# Designing a minibinder for an Acidimicrobium phosphatase

The target is a protein tyrosine/serine phosphatase from Acidimicrobium ferrooxidans.

Target sequence: MSQSADDQDWRAFDGLWNFRPVEAILANGHRLRPGRLLRSEQPYRLDATQRRQLLERYAIGKILDLRTAEECAPTESIDAPRTHLPLPDVSRDPRIADGSRNLAGAYRAMLDDHAPTLVRAIDAIGVPTPVLVHCTAGKDRTGIVVALTLELVGARRDDIVRDYVESGRRLAALTERALARGYEPTWRELAPEVLGAPPAAIITVLETVKERWGSVDRFLMTFGMTPMRIEAIRSSLIA

Starting binder: SLEELKAEAKALESKIESLAKQNKAIKEEAKKSGGMTEEQKTKYVDSSAQAFEYYIDVLDILDKIDEIEAKQ

Folding the sequences together gives this model.
């Protein structure tokens, strides 16, 4: 029953560094249904007891896994239905290595090259059970999908950005723990380009959708979602 | 066991150090040659992503070690 007994454990889970329920203030004072949309890094480092506790505590009825097949290991297990919709790992875009592309550019390329999969991911979230969406770190691919879902349900821009940048805060906290344990920052020099969650990256996603399709509704419809399904997704997520 | 966890953490740390050294060499070579080749770019980002995953694994193991030692 009691995890870390003292803190705000509804936004944390022992053994996961980026796990949290997604919350936002929506237009006209509406709210997301509490606990319906959850996000994290990949949860497969948890042992079997921890995985069971995660599913039970948050009533998770579905896992949405956005990792590539190469990122998945056959030994991974979790006792909930899993939908696998692979998206490329943006941190492995070679153009990031020499600075010719930043995270915002990689996110724009994701919209250009993988829109059908992004639309299917949003469709997978719109179900009447709590969904845990994850990729490897729960930051980039998960961040794009969550941001588009929040835009669809009418979340304020500031709340969308705040939810995204929380991954950056949590990543910084991991760095702080490493330093406290004596791990030297040479690994920080390995990937400085991808170690954050800059607001500009997720803002670029939202602005690109508006620029190219006019709205997230039109984006979804362009790639095959019906207006009826769009409203069903809204109804499943809005309290 | 505690000894197995400590050995695993040390092995991962060695892998992280190897990847860091490799990427440092890529950066230094690219500085001399005026840029990275496409092969170097791919290797650099793959190594960085792998090192990050090993880093998360190390932190998880160290947390488990702390739990065991706190019970002793």
């Amino acid at each position: 029953m009691s995890q870390s007994a003292d803190d705000q454990d509804w936004r944390a889970f022992d053994g996961l560094w980026n796990f949290r329920p997604v919350e936002a203030i929506l237009a006209n004072g509406h709210r997301l249904r509490p606990g319906r949309l959850l996000r994290s890094e990949q949860p497969y480092r948890l042992d079997a007891t921890q995985r069971r506790q995660l599913l039970e505590r948050y009533a998770i009825g579905k896992i949405l896994d956005l990792r590539t097949a190469e990122e998945c290991a056959p030994t991974e297990s979790i006792d909930a239905p899993r939908t696998h919709l692979p998206l490329p790992d943006v941190s492995r875009d070679p153009r990031i290595a020499d600075g010719s592309r930043n995270l915002a550019g990689a996110y724009r390329a994701m919209l250009d090259d993988h829109a059908p999969t992004l639309v299917r991911a949003i469709d997978a979230i719109g179900v009447p059970t709590p969904v845990l969406v994850h990729c490897t770190a729960g930051k980039d691919r998960t961040g794009i999908v969550v941001a588009l879902t929040l835009e669809l349900v009418g979340a304020r821009r500031d709340d969308i950005v705040r939810d995204y940048v929380e991954s950056g805060r949590r990543l910084a906290a991991l760095t702080e723990r490493a330093l406290a344990r004596g791990y030297e920052p040479t690994w920080r020099e390995l990937a400085p380009e991808v170690l954050g969650a800059p607001p500009a990256a997720i803002i670029t996603v939202l602005e690109t959708v508006k620029e190219r399709w006019g709205s997230v509704d039109r984006f979804l419809m362009t790639f095959g979602m019906t207006p009826m399904r769009i409203e069903a997704i809204r109804s499943s997520l809005i309290a | 066991s505690l000894e197995e966890l400590k050995a695993e953490a040390k092995a991962l740390e060695s892998k992280i150090e190897s990847l860091a050294k490799q990427n440092k060499a890529i950066k230094e070579e690219a500085k001399k040659s005026g840029g990275m080749t496409e092969e170097q770019k791919t290797k650099y980002v793959d190594s960085s992503a792998q090192a990050f995953e090993y880093y998360i694994d190390v932190l998880d193991i160290l947390d488990k070690i702390d739990e065991i030692e706190a019970k002793q």

All structures and binding changes here are computational predictions, not experimental observations.

## The binder's second helix

Trial 1 is V45T/D57T/L62E. The binder's Val45 rests against the target's Arg92, Pro94 and Ala97, Asp57 forms a salt bridge with target Arg45, and Leu62 lies against target Arg181 and Tyr183. The variant is predicted to bind far more loosely than the baseline, currently the starting design. No reliable pose emerges, so contacts cannot explain the loss.

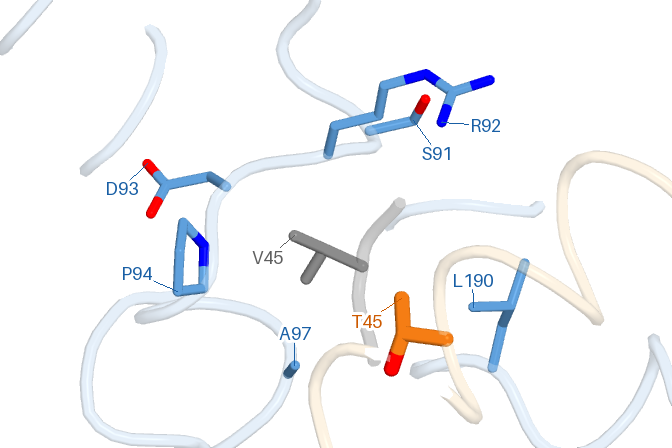
V45T near target Arg92, Pro94 and Ala97, with the old side chain gray, the new one orange and target residues blue. These views use one predicted model apiece and draw its polar contacts as dashes; the description keeps to bonds found in a majority of the models.

Trial 2 is A20W/Y44H/E53T/D57S. Binder Ala20 grazes target Thr186 and Leu190, Tyr44 contacts target Ala97 and the Glu189–Leu190 loop, and Glu53 and Asp57 both pair with target Arg45. Relative to the baseline, this is expected to bind far worse. Again the pose is uncertain, though removing both acids facing the arginine is a plausible cost.

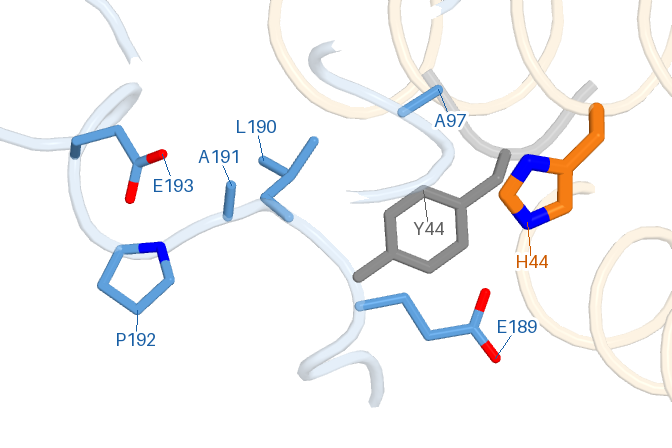
Y44H near target Ala97, Glu189 and Leu190.

Trial 3 is D46N/E53N/V58L/L62Q. Binder Asp46 and Glu53 pair with target Arg92 and Arg45, respectively, while Val58 and Leu62 touch target Tyr183. The variant shows poorer predicted binding. Asn46 still hydrogen-bonds to the target's Arg92, Leu58 keeps the tyrosine contact and Gln62 hydrogen-bonds to that tyrosine, but Asn53 has no steady partner. Giving up both salt bridges may outweigh the new hydrogen bonds.

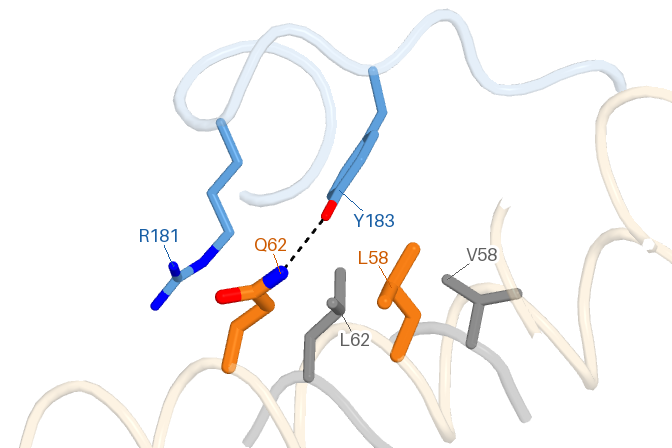
L62Q and V58L beside target Arg181 and Tyr183.

Trial 4 is D46E/S47L/Y55F/D57E. Binder Asp46 and Asp57 pair with target Arg92 and Arg45, and Ser47 has no regular partner. Tyr55 contacts target Ala178 and Trp187 and hydrogen-bonds to the target's Leu174 backbone. Introducing these substitutions is predicted to lower binding. Phe55 adds target Tyr183 but lacks the hydrogen bond, Leu47 finds no partner, and neither glutamate keeps its salt bridge. The right charge at the wrong length may not be enough.

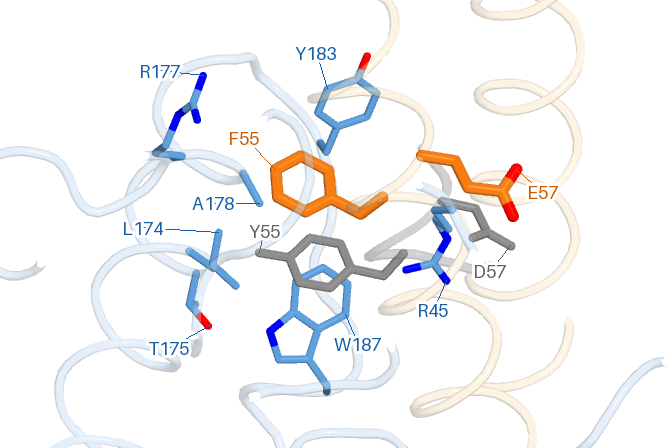
Y55F and D57E with target Arg45, Leu174, Tyr183 and Trp187.

Trial 5 is A20V/M36V/F52N. Binder Ala20 is a marginal contact, Met36 touches target Ala97, and Phe52 sits against target Trp17 and Leu171. This binder is modelled as far looser than the baseline. The pose shifts, neither valine holds a contact, and Asn52 ends up at target Thr186 and Trp187. A small amide is probably a poor replacement for a ring on a hydrophobic surface.

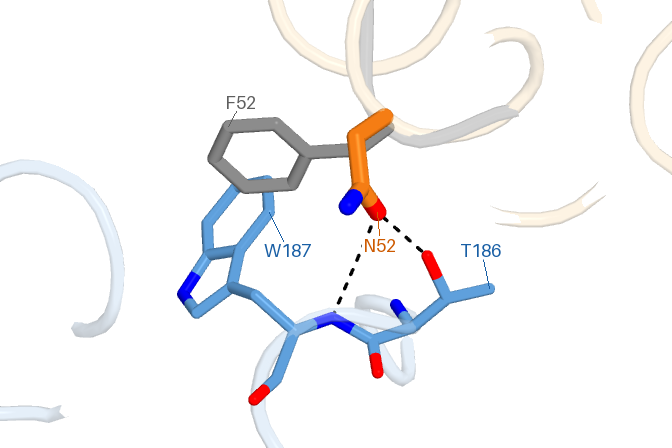
F52N near target Thr186 and Trp187, with the old binder laid onto the new pose.

Trial 6 is V45A/S48N/Y55M/V58L. Binder Val45 touches the target's Arg92–Ala97 stretch, Ser48 hydrogen-bonds to the target's Leu190 backbone, and Tyr55 and Val58 meet the target surface around Ala178, Tyr183 and Trp187. Relative to the baseline, this is predicted to bind better, and all four substitutions carry forward. Ala45 and Asn48 make only light contact, Met55 touches all three of those last target residues, and Leu58 stays on the tyrosine. Binder Phe52 gains target Leu174, while binder Leu59 and Asp60 reach target Arg177. Flexible methionine may let the helix settle more closely, although its effect is not isolated.

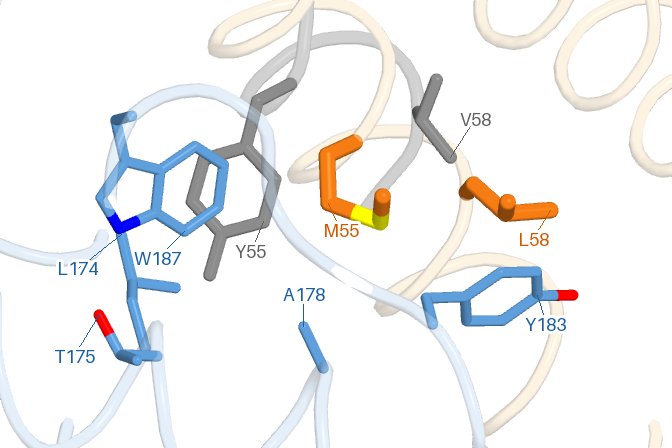
Y55M and V58L with target Ala178, Tyr183 and Trp187.

## Around target Arg177, Arg181 and Arg45

Trial 7 is A45K/D63L. Binder Ala45 skims target Arg92, and Asp63 bridges target Arg177 and Arg181. The variant shows much poorer predicted binding. It docks differently, with Lys45 against target Arg92, Pro94 and Ala97, and Leu63 over by target Arg11 and Gly15–Trp17. Losing a polar anchor and placing a positive charge beside an arginine could each contribute.

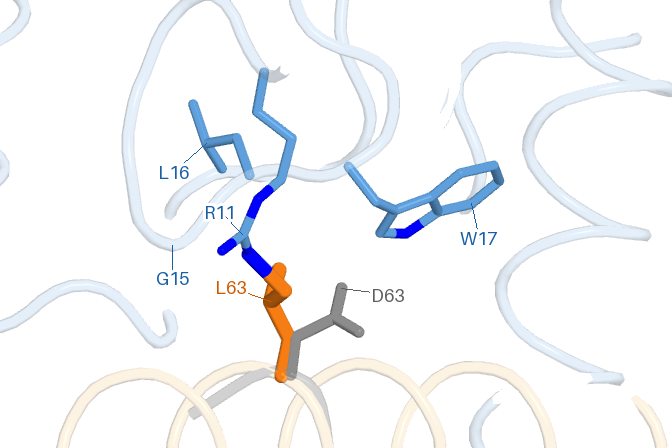
D63L near target Arg11, Gly15, Leu16 and Trp17, with the old binder laid onto the new pose.

Trial 8 is E38Q/D57A/L59E. Binder Glu38 brushes target Pro94, Asp57 pairs with target Arg45, and Leu59 lies against target Arg177 and Ala178. Introducing the set is expected to lower binding sharply. Gln38 stays marginal and Ala57 loses contact. Glu59 pairs with target Arg181, but the pose shifts and binder Phe52 leaves target Leu174 and Trp187. Despite the nearby arginines, position 59 seems to need nonpolar packing.

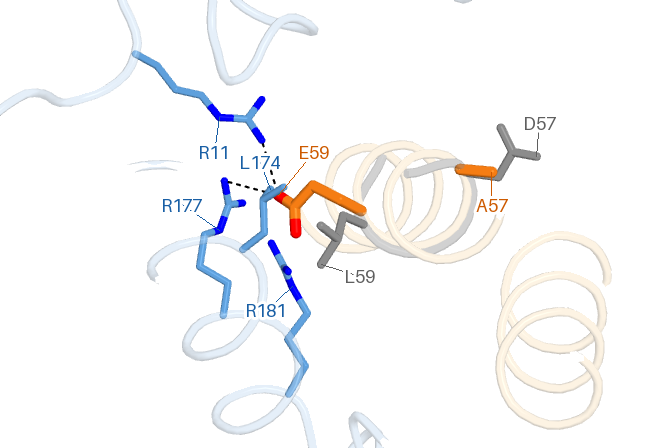
L59E and D57A with target Leu174, Arg177 and Arg181, the old binder laid onto the new pose.

Trial 9 is A20W/D63N. Binder Ala20 just reaches target Thr186, and Asp63 pairs with target Arg177 and Arg181. The variant is predicted to be on par with the baseline and is not kept. Trp20 meets target Thr186 and Glu189, while Asn63 hydrogen-bonds to target Arg181. Binder Asp60 also loses its salt bridge. Added packing may offset the lost charge pairs, or neither change may matter much.

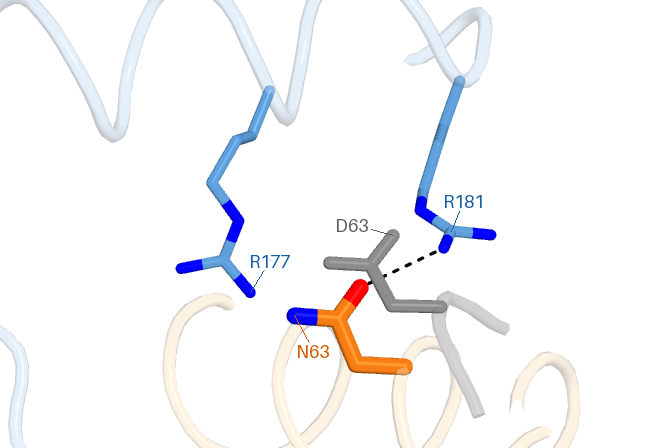
D63N beside target Arg177 and Arg181.

Trial 10 is E38R/E53F/L62W/D66R. Binder Glu38 grazes target Pro94, Glu53 now hydrogen-bonds to target Gln42, Leu62 touches target Arg181 and Tyr183, and Asp66 pairs with that arginine. Relative to the baseline, this is computed to bind far worse. Phe53 reaches target Thr136 and Ala137, and Trp62 keeps both its neighbors, but the pose shifts and neither new arginine finds a partner. Removing three acids while adding positive charge probably suits this arginine-rich surface badly.

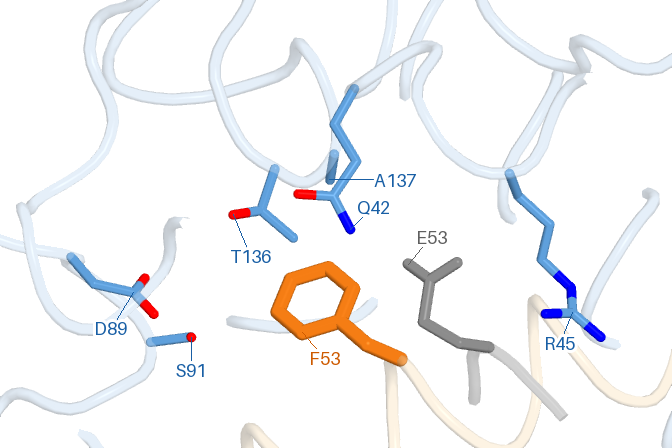
E53F near target Gln42, Thr136 and Ala137.

## The surface around target Trp17 and Arg92

Trial 11 is F52L/D57T/D60G. Binder Phe52 contacts target Trp17, Leu171, Leu174 and Trp187, while Asp57 and Asp60 pair with target Arg45 and Arg177. The variant shows poorer predicted binding. In a shifted pose, Leu52 keeps only target Leu171 and Trp187, Thr57 touches its arginine without pairing, and Gly60 loses contact. Leucine may be too small here, and glycine tends to destabilize helices.

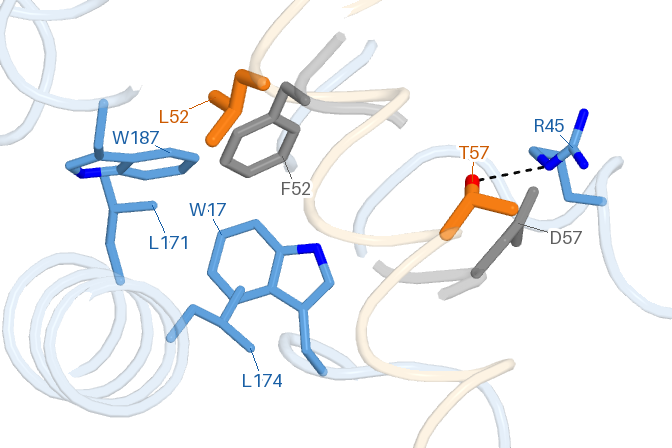
F52L and D57T with target Trp17, Arg45, Leu171 and Trp187.

Trial 12 is A49R/F52Y/D63P. Binder Ala49 brushes target Arg92, Phe52 occupies the hydrophobic patch, and Asp63 bridges target Arg177 and Arg181. Introducing these is predicted to lower binding greatly. The binder docks differently, with Tyr52 at target Leu195 and Pro63 at target Arg11. Arg49 pairs with target Asp89 but sits near the like-charged Arg92. Proline probably disrupts the helix, so this says little about tyrosine alone.

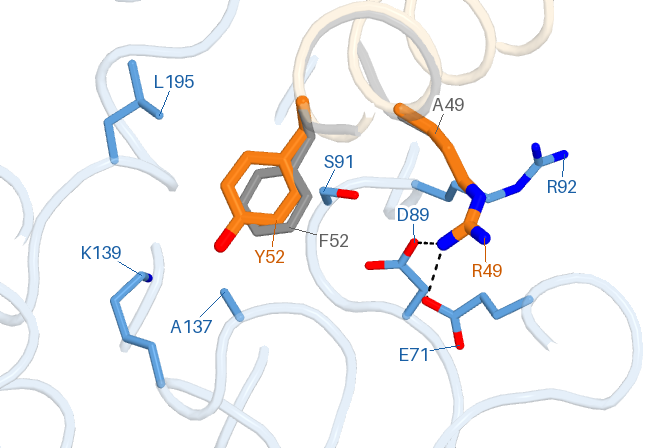
F52Y and A49R with target Asp89, Arg92 and Leu195, the old binder laid onto the new pose.

Trial 13 is Y44H/D46E/E53R. Binder Tyr44 and Glu53 hydrogen-bond to target Glu189 and Gln42, and Asp46 pairs with target Arg92. This binder is expected to be far looser than the baseline. His44 loses contact, Glu46 touches the arginine without a salt bridge, and Arg53 hardly reaches the glutamine. Besides those losses, reversing the charge near the target's Arg45 may be costly.

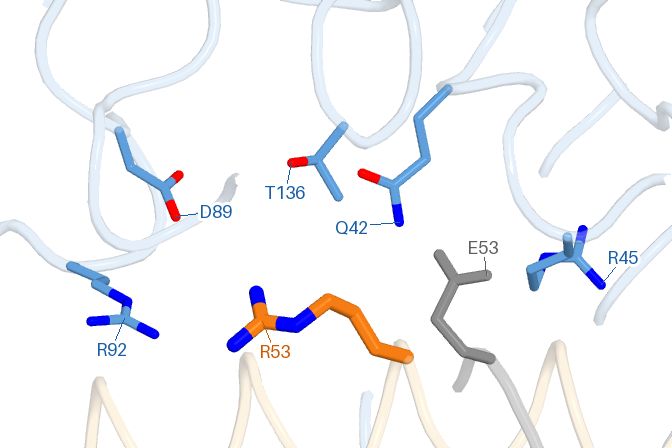
E53R near target Gln42, Arg45 and Arg92.

Trial 14 is A20M/D46N/D60F. Binder Ala20 skims target Thr186, while Asp46 and Asp60 pair with target Arg92 and Arg177. Relative to the baseline, this is predicted to bind better, and all three substitutions are kept. Met20 settles against the threonine, and Asn46 makes only light contact. Phe60 spreads across target Gly15, Leu16, Trp17, Arg45 and Arg177. Arginine has a flat guanidinium group and a nonpolar stem, both good partners for an aromatic ring. This broad packing plausibly repays the lost salt bridges, though Phe60 is not tested alone.

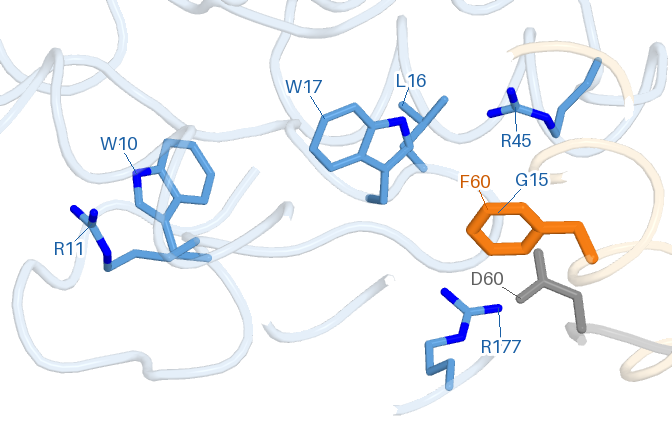
D60F among target Gly15, Leu16, Trp17, Arg45 and Arg177.

Trial 15 is D57T/F60R. Binder Asp57 pairs with target Arg45, which is also part of the patch under Phe60. The variant shows poorer predicted binding. Thr57 only grazes that arginine. Arg60 pairs with target Asp14 and hydrogen-bonds to target Gln50, but retains only Gly15 from the old patch, and binder Lys41 loses its salt bridge to target Asp98. The new polar contacts apparently cannot cover these losses.

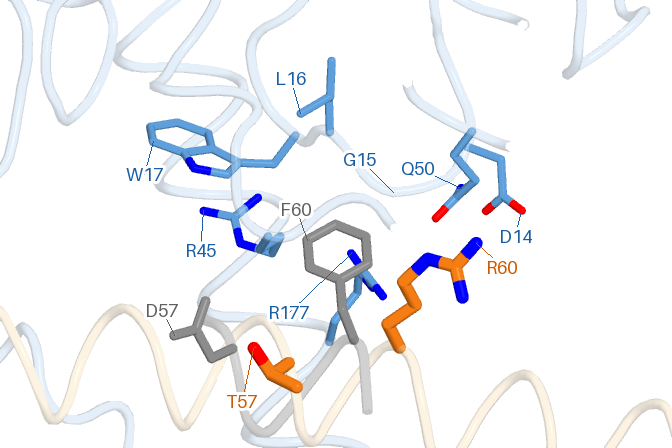
F60R and D57T with target Asp14, Gly15, Arg45 and Gln50.

## Along the target's Tyr183–Thr186 stretch

Trial 16 is I16D/K41Y/L59D. Binder Ile16 brushes target Thr186, Lys41 touches target Pro94 and pairs with target Asp98, and Leu59 contacts target Arg177 and Ala178. Introducing the set is expected to lower binding sharply. Asp16 hydrogen-bonds to the threonine, Tyr41 trades its salt bridge for a hydrogen bond to the target's Arg92 backbone, and Asp59 pairs with target Arg11 and Arg177. However, the pose shifts and binder Glu13 loses its hydrogen bond to target Tyr183. As in trial 8, an acid at 59 may pull the helix out of place.

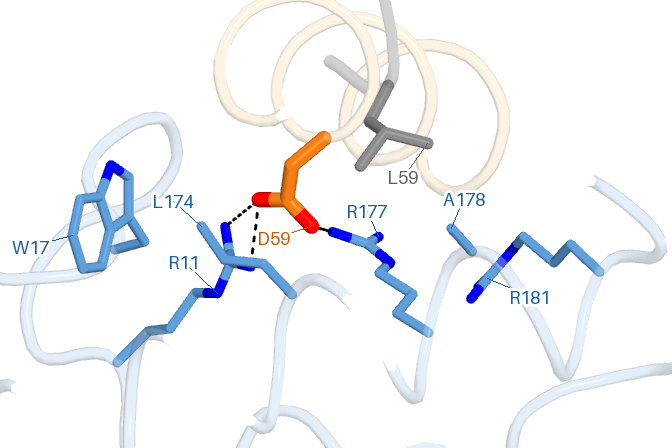
L59D among target Arg11, Leu174, Arg177 and Ala178.

Trial 17 is A49V/A51L/D66F. Binder Ala49 and Ala51 touch target Arg92 and Thr186, and Asp66 pairs with target Arg181. The variant is modelled as looser than the baseline. Val49 adds target Ser91 and Leu51 stays on the threonine, but binder Met20 loses it, and Phe66 scarcely meets its arginine. Crowding and the missing salt bridge are both plausible causes.

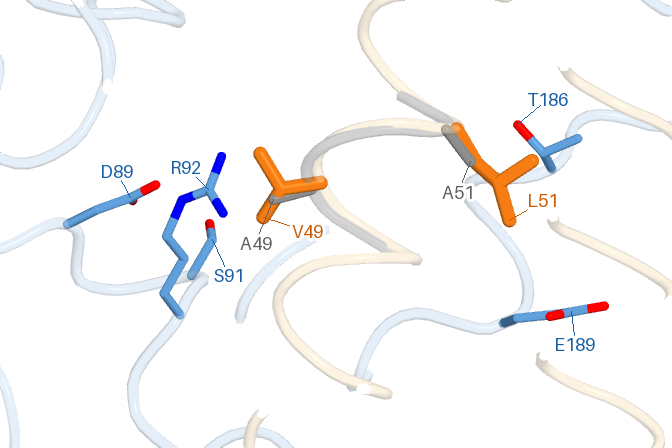
A49V and A51L with target Ser91, Arg92 and Thr186.

Trial 18 is Q50D/L62Q. Binder Gln50 grazes target Arg92, and Leu62 lies against target Arg181 and Tyr183. Relative to the baseline, this is expected to bind better, and both substitutions are kept. Asp50 restores a salt bridge to the target's Arg92, while Gln62 preserves leucine's packing and hydrogen-bonds to the tyrosine. L62Q also appears in the losing set of trial 3, so its value may depend on the accompanying changes.

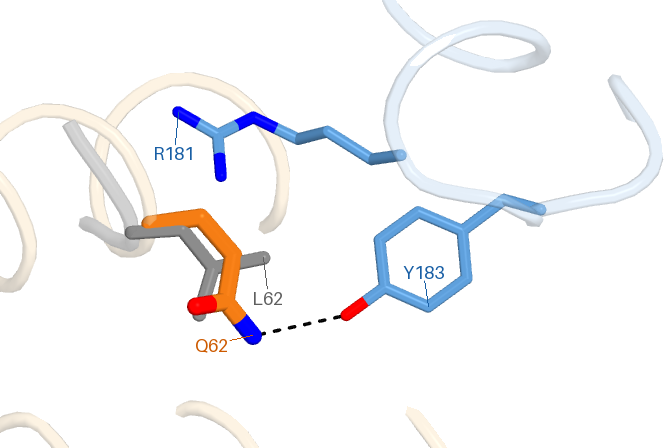
L62Q beside target Arg181 and Tyr183.

## The whole interface

The best design comes from trial 18. It carries A20M/V45A/D46N/S48N/Q50D/Y55M/V58L/D60F/L62Q and is predicted to bind far better than the start, with a confidently modelled interface.

Final binder: SLEELKAEAKALESKIESLMKQNKAIKEEAKKSGGMTEEQKTKYANSNADAFEYMIDLLFIQDKIDEIEAKQ

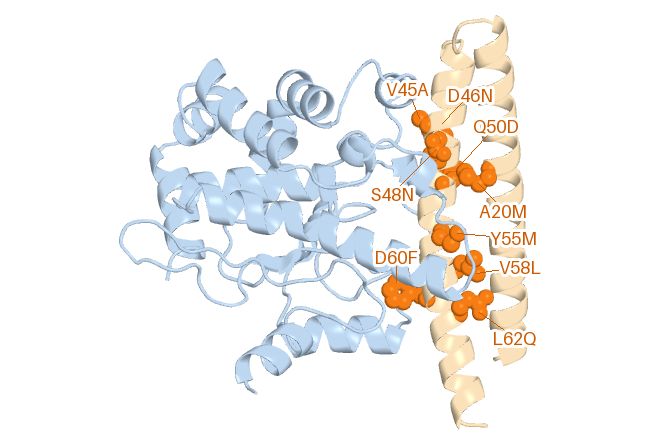
The final complex, with the target pale blue, the binder pale orange and side chains that differ from the start as orange spheres.

Every trial changes several residues, so individual preferences remain inferences. The predictions favor a hydrophobic center on the binder's second helix. Phe52 meets target Trp17, Leu171 and Trp187, and Phe60 covers the patch between target Trp17, Arg45 and Arg177. Binder Met55, Ile56, Leu58 and Leu59 supply nonpolar packing along the target's Leu174–Trp187 stretch.

Around that center, they favor short acids facing target arginines: Asp50 for Arg92, Asp57 for Arg45, and Asp63 and Asp66 for Arg181, with Asp63 also reaching Arg177. Asparagine appears tolerable at binder positions 46 and 63. Binder Glu13 and Gln62 hydrogen-bond to target Tyr183, and binder Lys41 pairs with target Asp98. Binder Glu53 is worth keeping, since every set replacing it fares worse, and alanine suits binder positions 45, 49 and 51.

The predictions disfavor acids at binder position 59, replacing Phe52 or Asp57, positive charges near the target's arginines, and proline or glycine within the contact helix. A new salt bridge seems worthwhile only when the hydrophobic center stays seated.